The site on this TNFR-Cys domain-containing protein posed a problem of gripping strands and loops. It offered proline and aromatic rings, a few polar side chains and exposed backbone, so a binder had to cover nonpolar surface without stranding groups that need hydrogen bonds.

Target sequence: MYKLISCTLLVVLHIGITEGNSLKYPHYDPYTLTELQCDQCPPGTFVRDDCTVEKRTECAPCPFNYFNSEWNSYKDCQYCSSVCKELQVAKQECSSTSNRMCECMDGFFLDVEFCSPHKECPPGYGVIQQGV

Starting design, a helical minibinder of 92 residues: QKLKNILEIFEDEFKTEEELEEFVKEILENPELTWELYEALKELYKEESKEEILEKFEEAFEKRGIDWENNEYLKEFYDYAEYILEFIESQQ

In silico complex, binder last:
């Protein structure tokens, strides 16, 4: 009893704090000829079936290597980006809620399109990268 | 309907780690098969808990002596199956 009351209170407070996005989306129901307000699907999922007067929105998990980072009404998920380039490592790996994000390895920084060594190289004879 | 009896498939159809790994890779790389995996796990969850289902996957690997935690594809499959089962559980 007491644990359930505490959890319920926290859930109610978090629901009341959601900002910016409605957690619903409009859907025209062809059977009743009315517009319904369907629940959105949480991050990591997509809308498998829109709601009806009898059924809530059916959400399904994104396929492997796909993601949705926000509450959404999409009928599919986004494919994660390509693997990291040379001299890069994953800052954030692909998951159902997030795309892959890459950064230069320690000791390198992003110079236009490529990772380059920090300027601590010896003057005059530092590492020279000529392109690509 | 490739995955209707996924636990039986894991227990009986594949004899080597490489054969199982190829099967899992096909599932993970094909969105249609990942959908079938989701449906199969939903059916299993009607009768078993998330923990019981995951334990059966572990047992299938361990009975063959497979070091699945260090196999990239088998580990990814297990983690993805766990994710799906957590989603299914949240829909209660």
């Amino acid at each position: 009893m007491y644990k359930l009351i505490s959890c319920t209170l926290l859930v109610v407070l978090h629901i009341g704090i959601t900002e910016g996005n409605s957690l619903k989306y409009p859907h025209y129901d062809p059977y009743t000829l009315t517009e319904l307000q369907c629940d959105q699907c949480p991050p990591g999922t997509f809308v498998r079936d829109d709601c009806t007067v009898e059924k809530r929105t059916e959400c399904a998990p994104c396929p492997f290597n796909y993601f949705n980072s926000e509450w959404n009404s999409y009928k599919d998920c986004q494919y994660c980006s390509s693997v990291c380039k040379e001299l890069q490592v994953a800052k954030q790996e692909c998951s159902s809620t997030s795309n892959r994000m890459c950064e230069c390895m320690d000791g390198f920084f992003l110079d236009v399109e490529f990772c380059s060594p920090h300027k601590e190289c010896p003057p005059g004879y530092g590492v020279i990268q000529q392109g690509v | 309907q490739k995955l209707k009896n996924i636990l039986e498939i894991f227990e009986d159809e594949f004899k080597t780690e490489e054969e199982l790994e190829e099967f899992v890779k096909e599932i993970l790389e094909n969105p249609e098969l990942t959908w079938e995996l989701y449906e199969a796990l939903k059916e299993l969850y009607k009768e078993e808990s998330k923990e019981e289902i995951l334990e059966k996957f572990e047992e299938a690997f361990e009975k063959r002596g497979i070091d699945w935690e260090n196999n990239e594809y088998l580990k990814e499959f297990y983690d993805y199956a766990e994710y799906i089962l957590e989603f299914i559980e949240s829909q209660q």

All structures and binding changes here came from computation, and none was measured in the lab. Each round mutated the reference, the best design so far, and was compared with it.

Round 1 changed the binder's threonine 34 to glutamine and glutamate 86 to serine. Thr34, in helix 3, had rested on target Pro63, while Glu86 had no steady contact. Predicted affinity decreased. Gln34 lay against target Phe64 instead and hydrogen-bonded to its backbone, and Ser86 stayed unengaged.

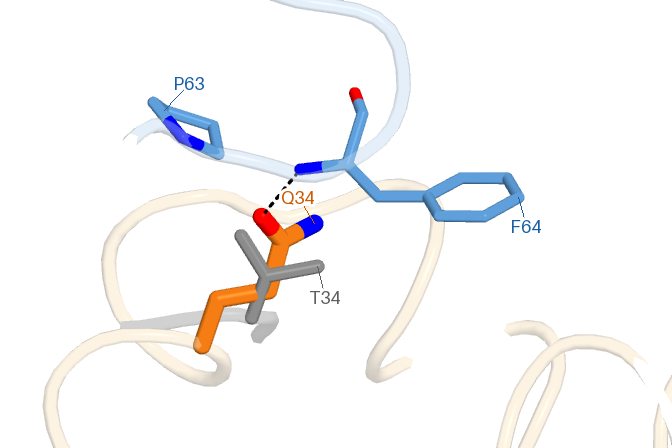
Threonine 34 to glutamine near target Pro63 and Phe64, with the old side chain gray, the new one orange and target residues blue. Only one of the repeated predictions is pictured each time, with dashes for its possible hydrogen bonds; the text counts only contacts that most of the models share.

Round 2 changed proline 31 to histidine in helix 3, where the proline had touched target Pro63 and Tyr66. This was predicted to weaken binding. His31 kept only Pro63, so losing the Tyr66 contact may have been the cost.

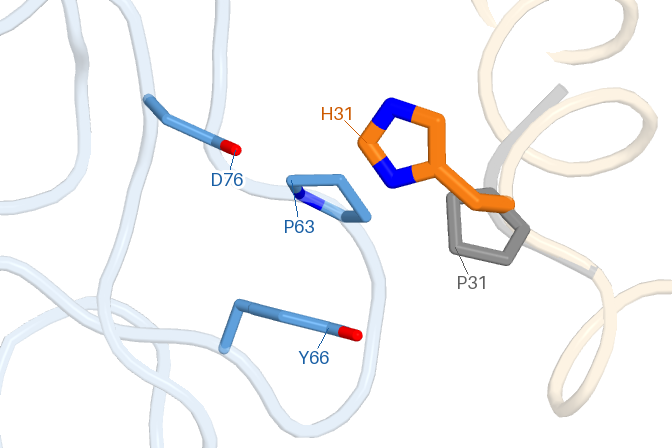
Proline 31 to histidine near target Pro63, Tyr66 and Asp76.

Round 3 tried threonine 34 to glutamine alone, again at the contact with target Pro63. It was expected to reduce affinity. Gln34 kept that contact and added a hydrogen bond to the Phe64 backbone, so the contacts did not explain the decline.

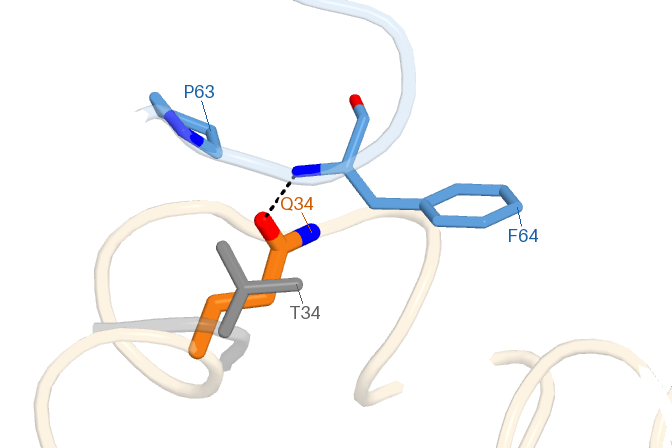
Threonine 34 to glutamine beside target Pro63 and Phe64.

Round 4 changed tyrosine 80 to methionine in helix 5. The tyrosine had lain against target Pro63 and Phe64 and hydrogen-bonded to the backbone of Cys62 and Phe64. The mutation was predicted to be severely damaging, and no reliable pose emerged. Methionine lacks both ring and hydroxyl, and either loss could have mattered.

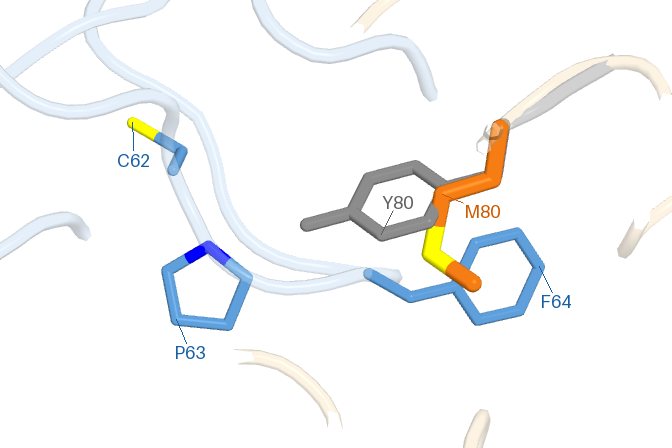
Tyrosine 80 to methionine, overlaid on the reference pose, with target Cys62, Pro63 and Phe64.

Round 5 changed the same tyrosine 80 to isoleucine. Predicted affinity decreased sharply, and the binder could not be placed with confidence. A short, branched hydrocarbon probably could not reach as far, and it offered the target backbone no hydrogen bond.

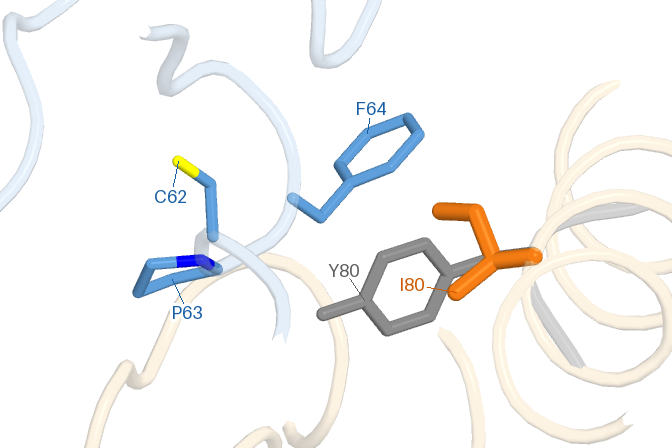
Isoleucine replacing Tyr80, overlaid on the reference pose, near target Cys62, Pro63 and Phe64.

Round 6 combined threonine 34 to glutamine, tryptophan 35 to tyrosine and glutamate 69 to lysine. Thr34 had touched target Pro63, its neighbor Trp35 had covered Arg48 and Ala60, and Glu69, in a loop, had no regular partner. The set was predicted to weaken binding. Gln34 touched Pro63 and Phe64 and made its backbone bond, while Lys69 stayed free. Tyr35 hydrogen-bonded to Arg48 but left Ala60, though its share of the decline was unclear.

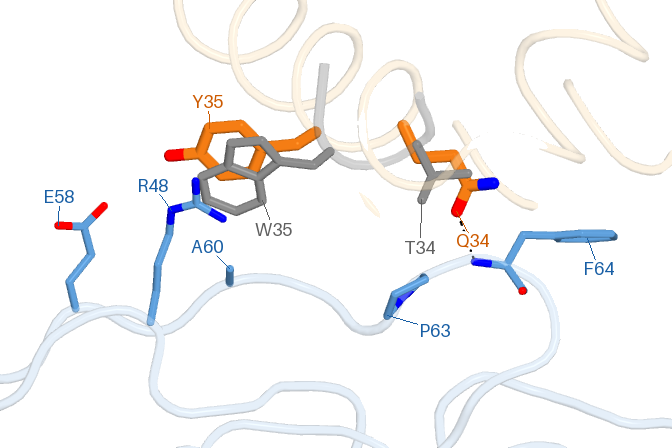
Tryptophan 35 to tyrosine and threonine 34 to glutamine, with target Arg48, Ala60, Pro63 and Phe64.

Round 7 changed leucine 28 to methionine in helix 2, along with tryptophan 35 to tyrosine and tyrosine 38 to isoleucine in helix 3. The old residues had touched target Phe64, Arg48 with Ala60, and Pro61, respectively. Together the mutations were expected to reduce affinity greatly. Met28 and Ile38 kept their partners, but Tyr35 moved to Phe46 and Pro63. Shrinking two nearby aromatics may have loosened the fit of helix 3.

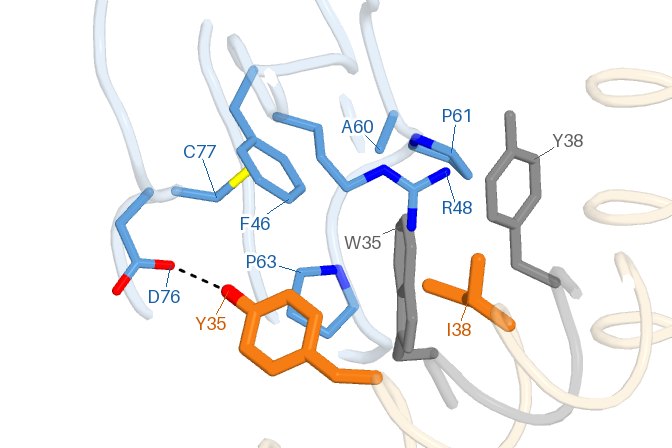
Tryptophan 35 to tyrosine and tyrosine 38 to isoleucine, with target Phe46, Arg48, Ala60, Pro61 and Pro63.

Round 8 paired threonine 34 to glutamine with tyrosine 83 to glutamine. Thr34 had met target Pro63, while Tyr83, in helix 5, had touched Pro61 and Ser96 and hydrogen-bonded to the Gly44 backbone. Predicted affinity increased, and this design became the reference. Gln34 lay on Phe64 and bonded to its backbone, Gln83 touched Ser95 and bonded to the Ser96 backbone, and binder Pro31 lost Pro63. Since Gln34 alone had been unfavorable, the gain seemed to need Gln83, whose flexible amide may have suited the serine loop.

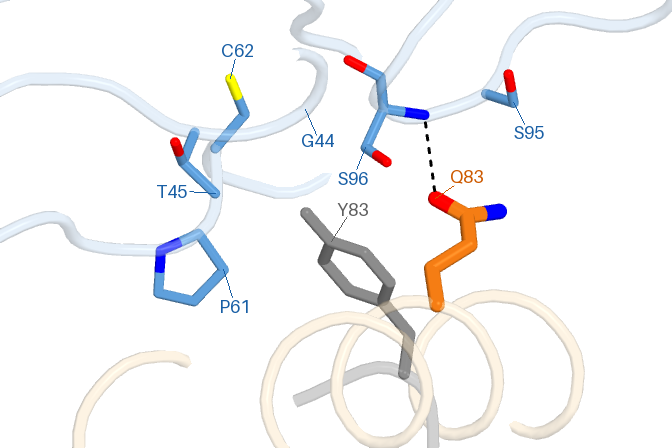
Tyrosine 83 to glutamine among target Gly44, Pro61, Ser95 and Ser96.

Round 9 changed tyrosine 80 to arginine, glutamine 83 to phenylalanine and isoleucine 84 to glutamine. These had held the target at Cys62 through Phe64, at Ser95 and Ser96, and at Pro61, respectively. The combination was predicted to be very damaging and gave no trustworthy pose. It put polar groups at two packing positions and removed an amide from a polar one, so no single cause stood out.

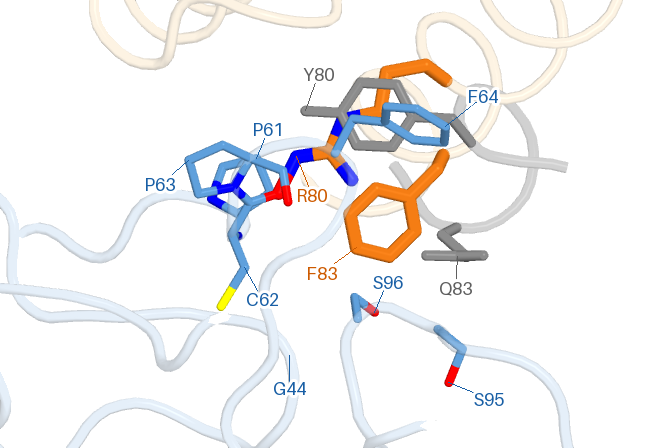
Tyrosine 80 to arginine and glutamine 83 to phenylalanine, with target Cys62, Pro63, Phe64, Ser95 and Ser96.

Round 10 changed leucine 28 to tyrosine, tyrosine 38 to leucine and tyrosine 80 to phenylalanine. Leu28 had touched target Phe64, Tyr38 had touched Pro61, and Tyr80 had bonded to Cys62 while covering Pro63 and Phe64. Predicted affinity fell steeply, leaving the pose uncertain. Phe80 lacked only the hydroxyl, hinting that this group mattered, but the other mutations could equally have been responsible.

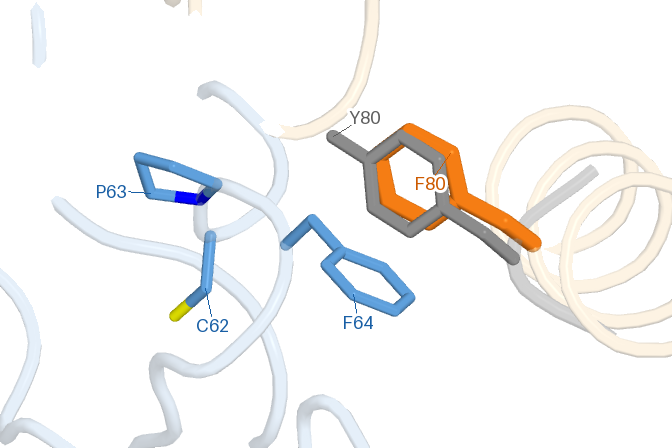
Tyrosine 80 to phenylalanine beside target Cys62, Pro63 and Phe64.

Round 11 changed glutamine 91 to leucine at the end of helix 5, where there had been no lasting target contact. It was predicted to be tolerated, with essentially no change, and the reference stayed. Leu91 made no steady contact either, the likely reason.

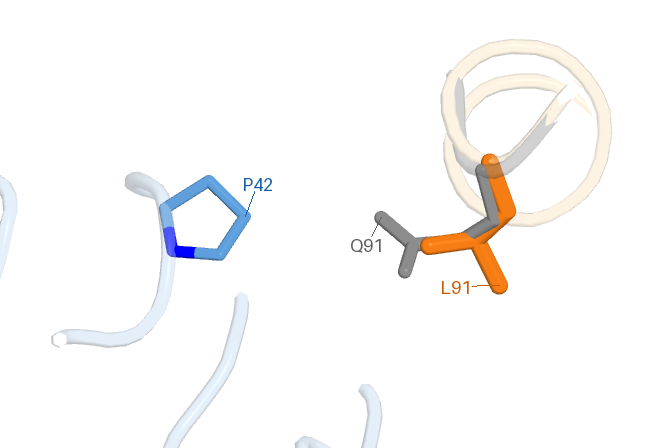
Glutamine 91 to leucine, shown with target Pro42.

Round 12 changed tyrosine 80 to leucine, at the contact with target Cys62, Pro63 and Phe64. This was expected to reduce affinity drastically, and no dependable pose was found. As with methionine and isoleucine, hydrophobicity alone apparently could not replace a ring carrying a hydroxyl.

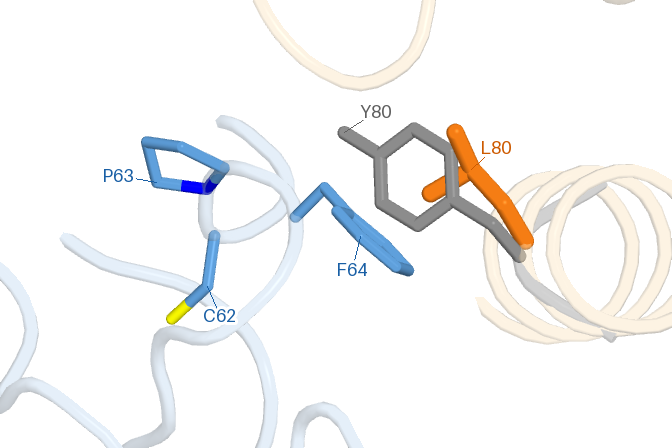
Tyrosine 80 to leucine, overlaid on the reference pose, with target Cys62, Pro63 and Phe64.

Round 13 changed tryptophan 35 to tyrosine and glutamine 91 to asparagine. Only Trp35 had engaged the target, at Arg48 and Ala60. Predicted affinity decreased. Tyr35 kept both partners and added a hydrogen bond to Arg48, while Asn91 remained unengaged. The broader tryptophan ring was perhaps worth more than that bond.

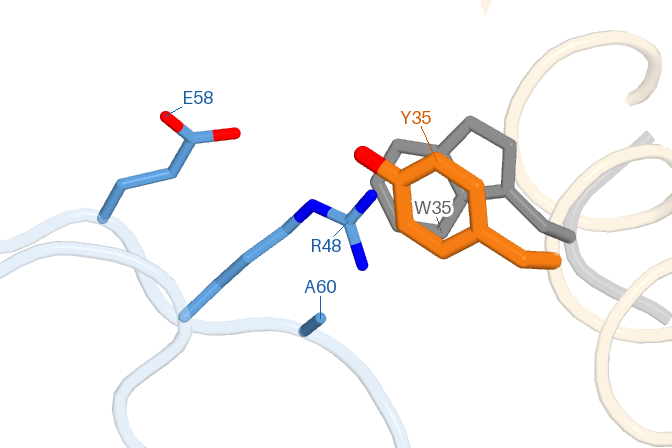
Tryptophan 35 to tyrosine near target Arg48, Glu58 and Ala60.

Round 14 changed glutamine 34 to isoleucine. The glutamine had lain against target Phe64 and bonded to its backbone. The mutation was predicted to weaken binding greatly, with no credible pose. Isoleucine cannot make that bond, and both threonine and glutamine had been accommodated, suggesting a need for polarity here.

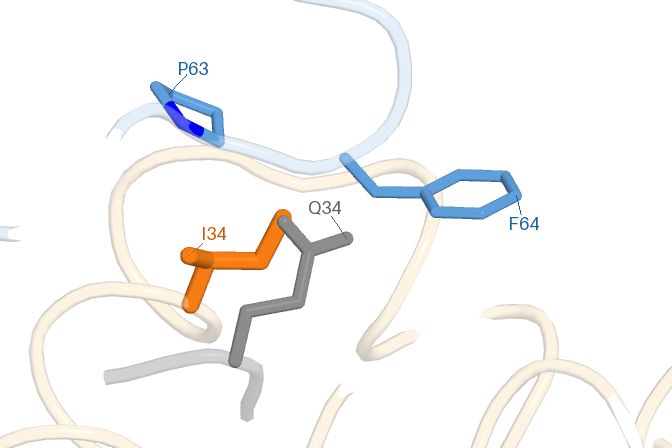
Glutamine 34 to isoleucine beside target Pro63 and Phe64.

Round 15 changed leucine 28 to tyrosine and glutamine 34 to valine, both at contacts with target Phe64. The pair was predicted to be highly damaging, and the binder's placement was unresolved. Valine fitted the suspected penalty for a nonpolar residue at 34, although crowding by Tyr28 could also have contributed.

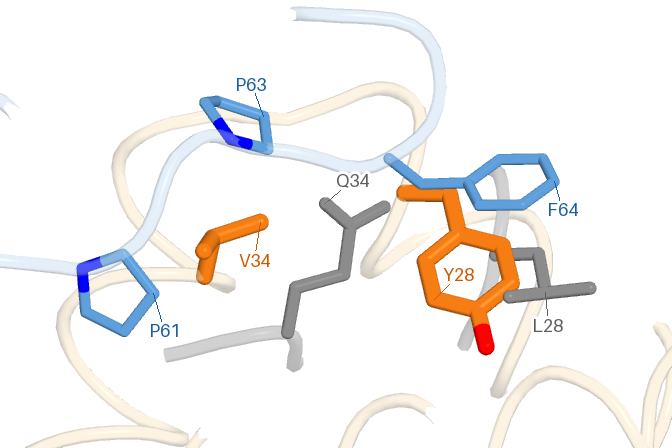
Glutamine 34 to valine and leucine 28 to tyrosine, with target Pro61, Pro63 and Phe64.

Round 16 changed isoleucine 6 to leucine in helix 1, proline 31 to histidine, and glutamate 76 to leucine in helix 5. Ile6 and, by now, Pro31 had no steady target contact, while Glu76 had touched target Phe64. The set was expected to enhance affinity and became the reference. Leu6 stayed unengaged, Leu76 kept Phe64, and His31 reached both Pro63 and Tyr66. Unlike in round 2, histidine added contacts, which may have helped, but no mutation could be credited separately.

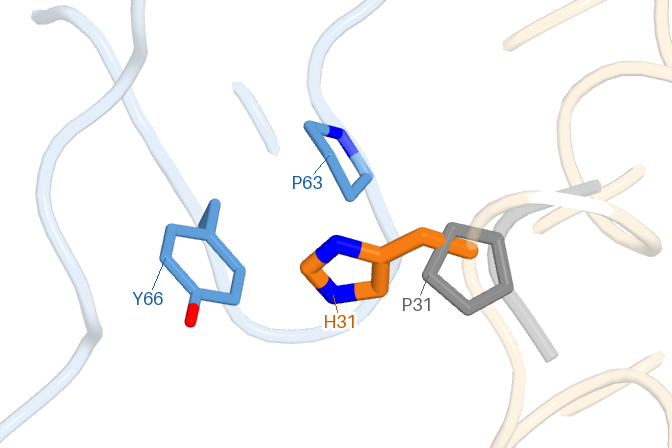
Proline 31 to histidine beside target Pro63 and Tyr66.

Round 17 changed the binder's leucine 76 to aspartate, at its contact with target Phe64. The mutation was predicted to be advantageous and was carried forward. Asp76 still touched Phe64, while binder Tyr80 lost a bond to the Phe64 backbone, which it had made in the preceding reference. The contacts did not account for the gain.

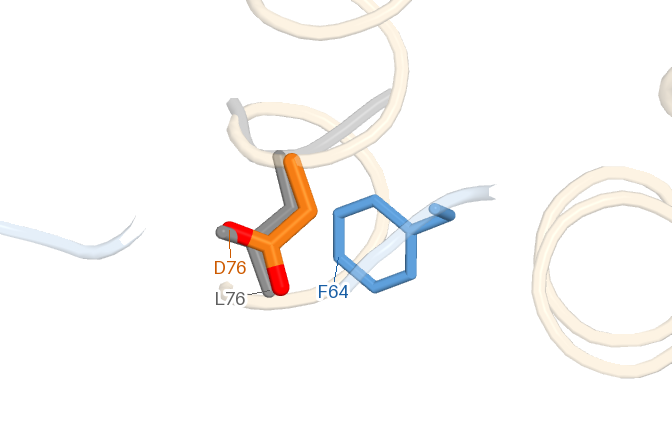
Leucine 76 to aspartate next to target Phe64.

This design was the best overall, with a confidently modelled interface and predicted binding far stronger than at the start. It carried the new residues Leu6, His31, Gln34, Asp76 and Gln83.

Final sequence: QKLKNLLEIFEDEFKTEEELEEFVKEILENHELQWELYEALKELYKEESKEEILEKFEEAFEKRGIDWENNEYLKDFYDYAEQILEFIESQQ

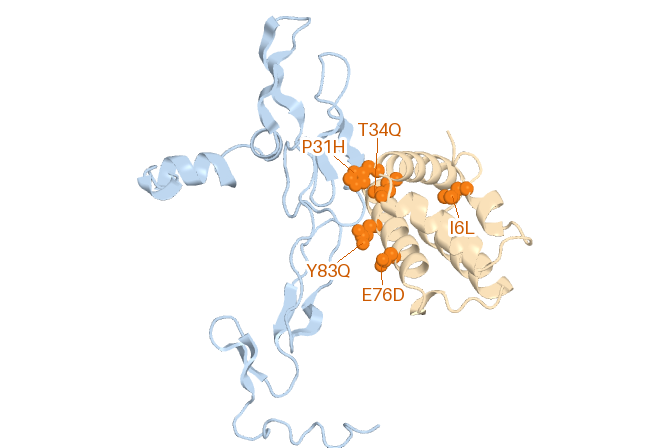
The final complex, with the target pale blue, the binder pale orange and side chains differing from the start as orange spheres.

The predictions favored a binder that covered target Pro61 through Phe64 with rings while hydrogen-bonding to the backbone there. Binder position 80 called for tyrosine, as every variant lacking it lost a reliable pose. Gln34, bonded to the Phe64 backbone, was favored together with Gln83 at the serine loop, though not alone. Tryptophan appeared preferable to tyrosine at 35, over target Arg48 and Ala60.

Binder Leu28 on Phe64, and Tyr38, Ile84 and Phe87 around Pro61, supplied further packing, but none was tested singly. His31 was favored only in combination, and aspartate was preferred to leucine at 76 despite facing a ring. The predictions argued against aliphatic residues at 80, nonpolar branched residues at 34, and assuming that an added hydrogen bond will strengthen binding.